Engineer: The target is an ArnR1-like winged helix-turn-helix domain-containing protein from Methanobrevibacter: MDKETIDAISYVQMSKYRMKVLIDLKEGLKIPSIIAESTGIRINHVSRTLKELKEKQLIIVLNPEKTQGRLYQITDLGKEVLKYIK

The starting design is a 93-residue minibinder: SRQIRILRRFVGTGERLVPITRELAESGRATERIMDSANARFFGIFGTMNDFAETADAELAAALEEAAEALHEYHVQFLSTQFAWQEEVERRQ

Here is the predicted structure of the unmutated complex.
Amino acid sequence: MDKETIDAISYVQMSKYRMKVLIDLKEGLKIPSIIAESTGIRINHVSRTLKELKEKQLIIVLNPEKTQGRLYQITDLGKEVLKYIK
Amino acid sequence: SRQIRILRRFVGTGERLVPITRELAESGRATERIMDSANARFFGIFGTMNDFAETADAELAAALEEAAEALHEYHVQFLSTQFAWQEEVERRQ
Repeated sequence: MDKETIDAISYVQMSKYRMKVLIDLKEGLKIPSIIAESTGIRINHVSRTLKELKEKQLIIVLNPEKTQGRLYQITDLGKEVLKYIK
Repeated sequence: SRQIRILRRFVGTGERLVPITRELAESGRATERIMDSANARFFGIFGTMNDFAETADAELAAALEEAAEALHEYHVQFLSTQFAWQEEVERRQ
């Protein structure tokens, strides 16, 4: 297993929010308000967590040109990380 | 503060777990139970740190960031050992 994946596993496991949001996006692509609803996490925490996960390439934005209603999707790296979380 | 002293103890625990688990893996004495127990100790530490973060003032928040950075490094080293050990066990089966 490469170092990028090990680093990402640890990064996610250190935060309950990162774990919950990444797991939630396994179900399919979502906008932030839907992620907040399905995880029970307040929207400001969801927004911060999405920024963190995106910076680590665990998720991507499918419609980056939009300022509202951005669709987030788990990446192949994010899916790989989830194999080791549970 | 008491929480800051706890964080220093957590960092020390992570620092010690790395060489202990590496030695066990390298000497053939590691088991799934041992490695799972070490990983569970990291998860317990992270859980407590997440709880501290819920109500942290600026001083504690800074200490949490420092502890998280150090523990991230130790946890990455531990996971590297665990995955290499798991690959070796799987190769023998």

Where do they meet?

Analyst: At a mostly helical site formed by the target's N-terminal stretch and its Y84. The binder's helix 2 faces target Q13, M14 and K16, while its helix 3 runs along target I6, D7, I9 and S10. All structures and binding changes here are computed predictions, not measurements.

Engineer: What happens in the first step, with F46L/V76N in the binder?

Analyst: It is predicted to diminish binding greatly, so the start is retained. F46 lay against target M14 and V76 against target I6, but the variant cannot be placed reliably. Shrinking one hydrophobic side chain and making the other polar could each be costly.

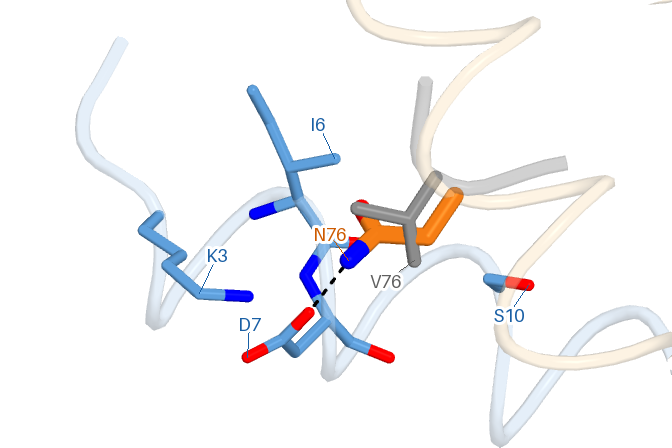
V76N near target K3, I6, D7 and S10, with the old side chain gray, the new orange and target residues blue. The close-ups each come from a single predicted structure, whose polar contacts are dashed; the text follows the consensus of the predictions, so the two can differ.

Engineer: And F43M/H75Y?

Analyst: This is expected to be a stronger binder and becomes the best design so far. Flexible M43 rests on target Q13, as phenylalanine did. Y75 still covers target S10 and Q13, but its hydrogen bond moves from the serine to the glutamine. Either substitution could be responsible.

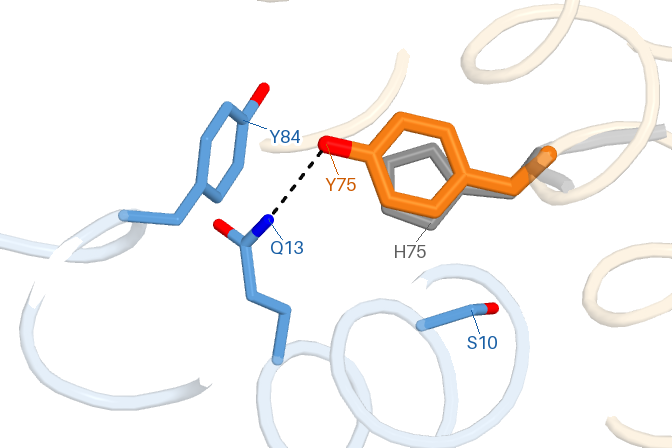
H75Y with target S10, Q13 and Y84.

Engineer: What does N50L do to that design?

Analyst: It sharply diminishes predicted binding and is dropped. The N50 amide on helix 2 hydrogen-bonds to the target backbone at M14 and K16. Leucine still touches that lysine but cannot form those bonds, which probably explains the loss, despite a new bond from binder E54 to target Y17.

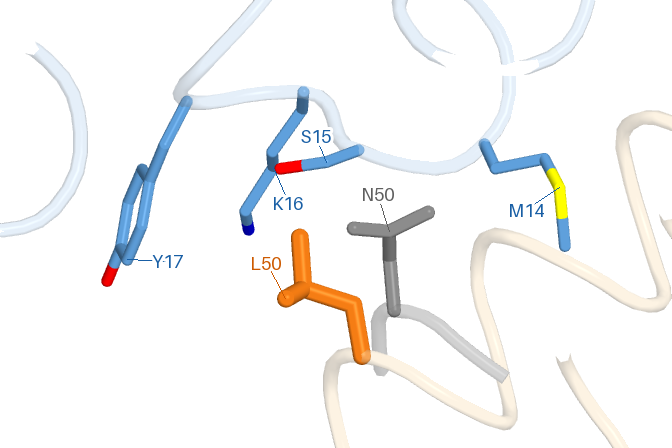
N50L with target M14, S15, K16 and Y17.

Engineer: How about A68G/E90A?

Analyst: Predicted binding is essentially unchanged, and neither is kept. On helix 3, residue 68 only grazes target M14 either way, and residue 90 has no lasting contact, so there seems little to lose.

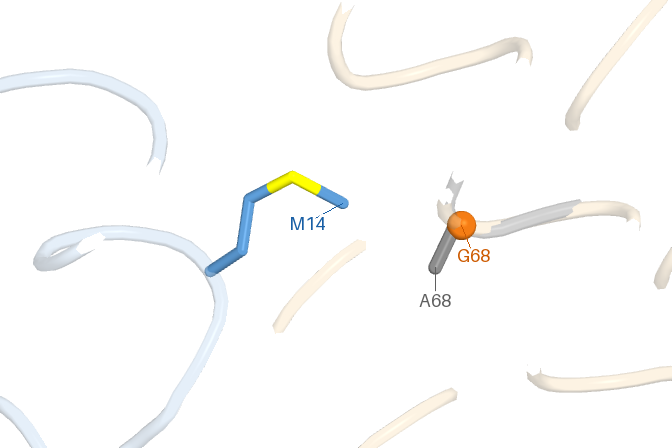
A68G beside target M14.

Engineer: What comes of E54Y/H72V?

Analyst: A much weaker binder is expected, so both are discarded. E54 formed a salt bridge with target K16, while H72 hydrogen-bonded to target D7 and S10 and leaned on target Y11 and M14. The variant's placement is uncertain, but tyrosine lacks the charge and valine the polar ring that supported those contacts.

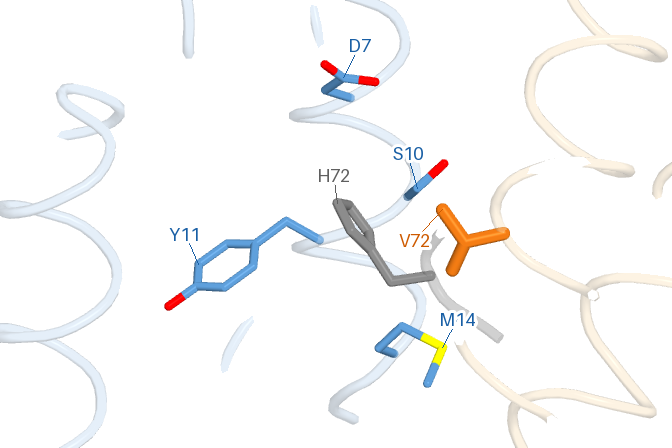
H72V with target D7, S10, Y11 and M14.

Engineer: And V76T alone?

Analyst: Binding is predicted to stay about level, and valine remains. Similar in shape, threonine keeps touching target I6, reaches target D7 and hydrogen-bonds to target S10. Binder M43, H72 and L79 each lose some packing, perhaps offsetting that gain.

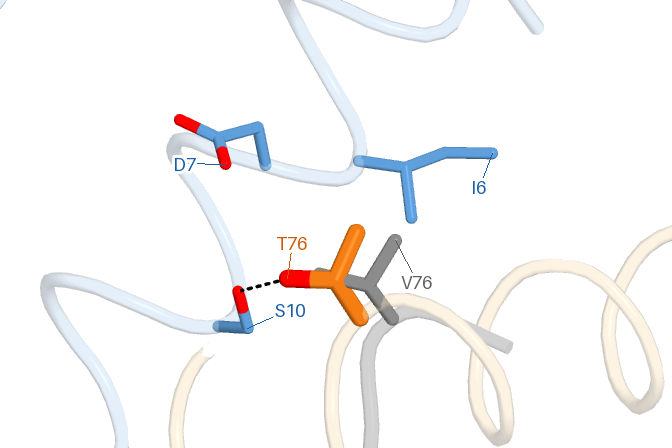
V76T with target I6, D7 and S10.

Engineer: What about N39Q?

Analyst: It is predicted to boost binding and is carried forward. N39 on helix 2 had no stable contact, whereas glutamine, one methylene longer, just brushes target Q13. The added reach may help, though so faint a contact is an incomplete explanation.

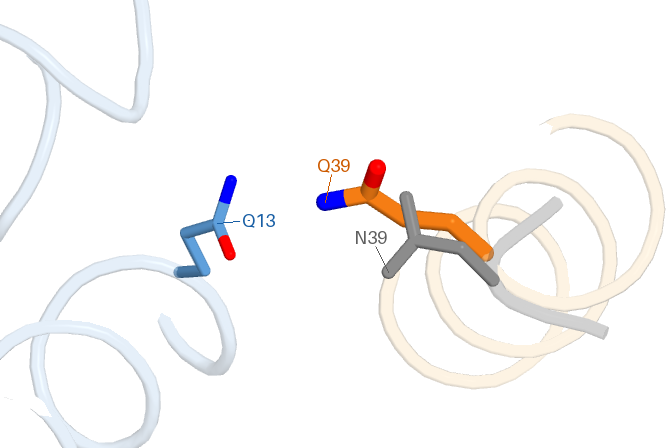
N39Q beside target Q13.

Engineer: How does R29K/Q39N compare?

Analyst: It is expected to be a weaker binder and is set aside. Loop residue 29 makes no steady contact in either form, while shortening residue 39 withdraws it from target Q13. Given the previous step, the reversion is the likelier cause.

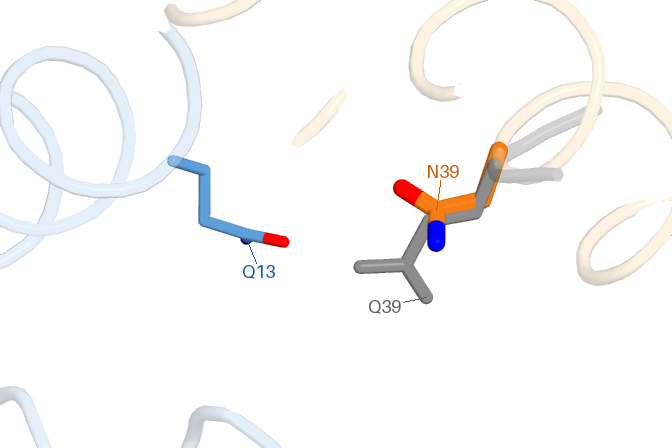
Q39N beside target Q13.

Engineer: What follows from F46Y/F83Y?

Analyst: Predicted binding diminishes, so both phenylalanines stay. Y46 still meets target M14, and Y83 keeps target I6, I9 and Y84 while adding target M1. The contacts show no obvious loss, though a hydroxyl may be unwelcome in either largely hydrophobic patch.

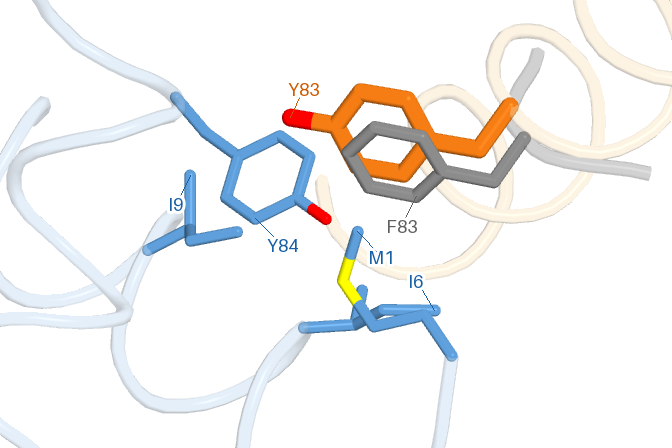
F83Y with target M1, I6, I9 and Y84.

Engineer: And M43I/F46N, both on helix 2?

Analyst: That pair is predicted to diminish binding severely and is rejected. I43 still touches target Q13. N46 stays against target M14 and bonds to its backbone, but binder N50 loses its backbone hydrogen bonds and binder H72 loses that methionine. Replacing the ring with a small amide may unsettle these neighbours, though the branched isoleucine could contribute.

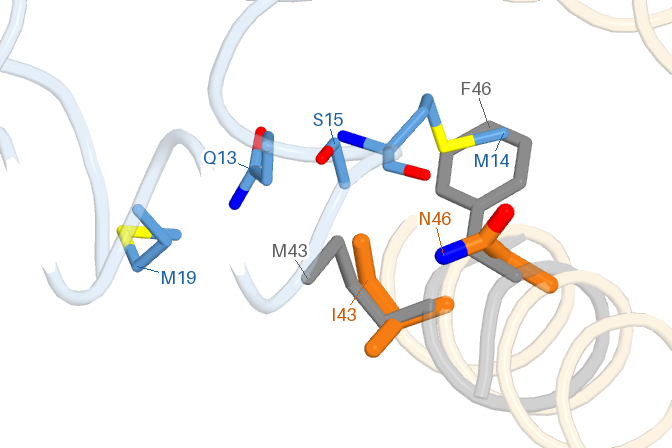
M43I/F46N with target Q13, M14, S15 and M19.

Engineer: Where does H72Y/S80F lead?

Analyst: To an expected weaker binder, which is not kept. Y72 lies against target S10, Y11 and M14, and bonds to the serine through its own backbone, but histidine's bond to target D7 is gone. F80 contacts target K3 and I6, where serine hardly reached. The lost bond or the added bulk could be at fault.

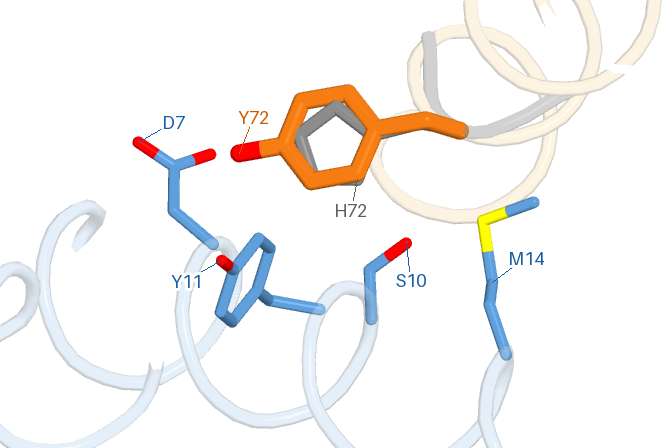
H72Y with target D7, S10, Y11 and M14.

Engineer: What about F46Y/E87L?

Analyst: It is predicted to diminish binding, leaving the best design so far in place. Residue 46 still sits on target M14, and residue 87 on helix 3 engages the target in neither form. Both variants with F46Y fall behind, which suggests the hydroxyl is unhelpful, although neither isolates it.

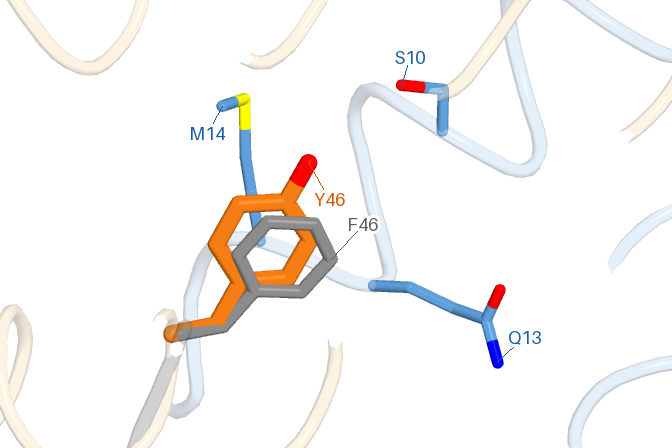
F46Y with target S10, Q13 and M14.

Engineer: And L71F/L79Y on helix 3?

Analyst: A far weaker binder is expected, and both leucines stay. L71 only skimmed target M14, whereas L79 nestled against target I6, I9 and S10. No dependable arrangement emerges for the variant, so crowding by the larger rings is only a plausible guess.

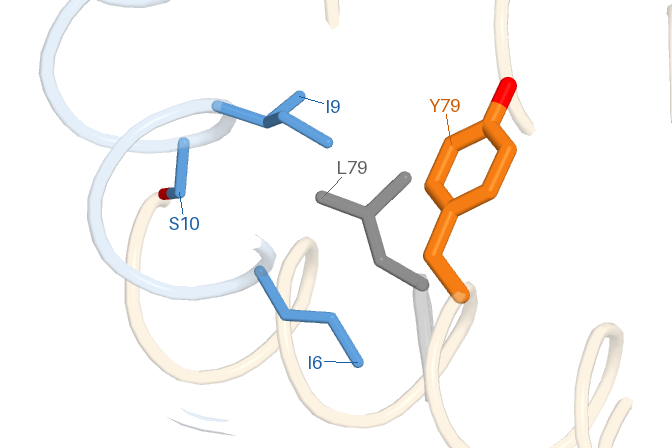
L79Y laid onto the earlier design's pose, with target I6, I9 and S10.

Engineer: How does N50I/S80T fare?

Analyst: Binding is predicted to diminish steeply, so neither is adopted. I50 touches target S15 and K16 without asparagine's backbone bonds, and binder E54 loses its salt bridge. Residue 80 remains at the fringe of target I6. The resemblance to N50L points to position 50.

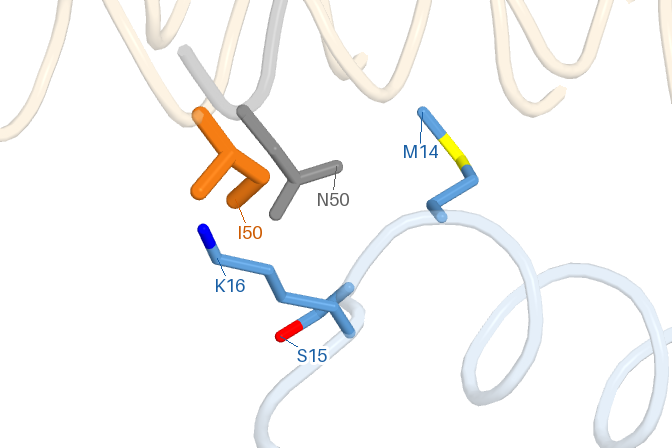
N50I with target M14, S15 and K16.

Engineer: What does I20R/Y75H do?

Analyst: It is predicted to boost binding and becomes the best design so far. Residue 20 on helix 1 has no persistent contact either way. Restored H75 hydrogen-bonds to target S10 instead of Q13, and binder Q39 now bonds to that glutamine. Binder M43 also gains target M19, and binder H72 gains target Y11. Histidine may free a partner for Q39, but an indirect effect of R20 cannot be excluded.

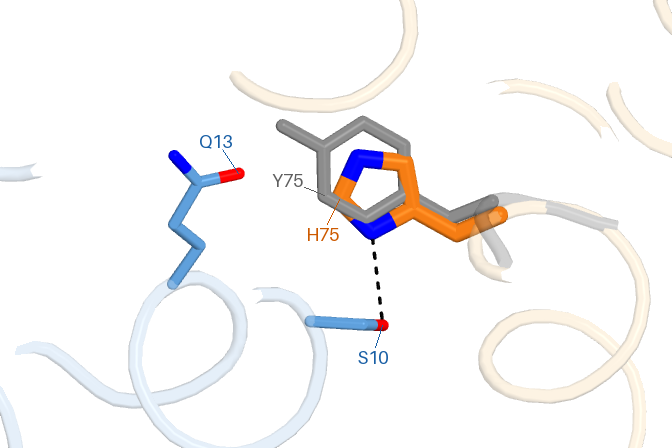
Y75H with target S10 and Q13.

Engineer: And A68Y/S80L?

Analyst: Predicted binding holds roughly steady, so the pair is left out. Y68 packs against target M14 and L80 against target I6, where the smaller residues scarcely reached. Extra contact at these edges apparently adds little.

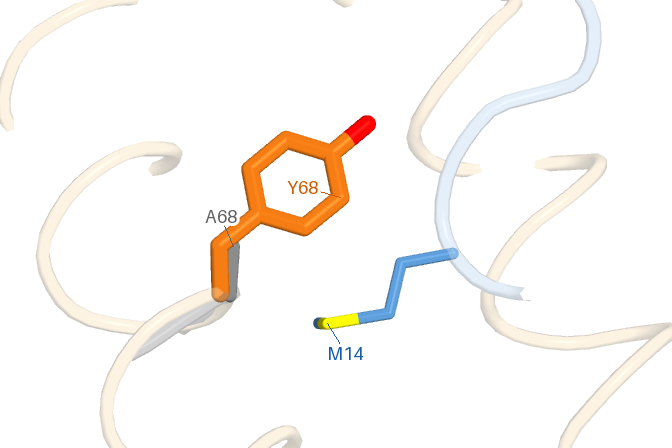
A68Y beside target M14.

Engineer: Which design comes out best overall?

Analyst: The one carrying I20R/N39Q/F43M, expected to be a much stronger binder than the start, with a confidently modelled interface: SRQIRILRRFVGTGERLVPRTRELAESGRATERIMDSAQARFMGIFGTMNDFAETADAELAAALEEAAEALHEYHVQFLSTQFAWQEEVERRQ

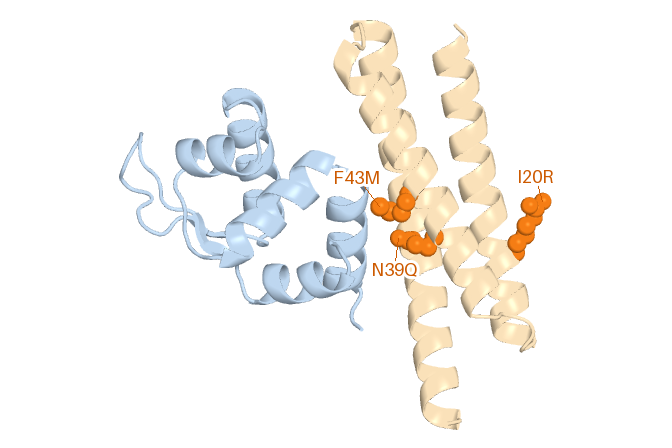
The whole final complex, with the target pale blue, the binder pale orange and side chains differing from the start as orange spheres.

Engineer: So what does this target want from a binder?

Analyst: The predictions favor hydrophobic packing alongside well-placed polar groups. Binder F46 covers target M14, while binder L79 and F83 cover the patch around target I6 and I9. Position 50 needs an amide for the target backbone, and an acid at 54 suits target K16. Histidines at 72 and 75 bond to target S10, with the former also reaching target D7. Glutamine at 39 and methionine at 43 engage target Q13.

They argue most clearly against hydrophobic replacements at 50. On the less direct evidence of paired substitutions, they also disfavor smaller or more polar residues at 46, replacing histidine at 72, and tyrosine at 79 or 83.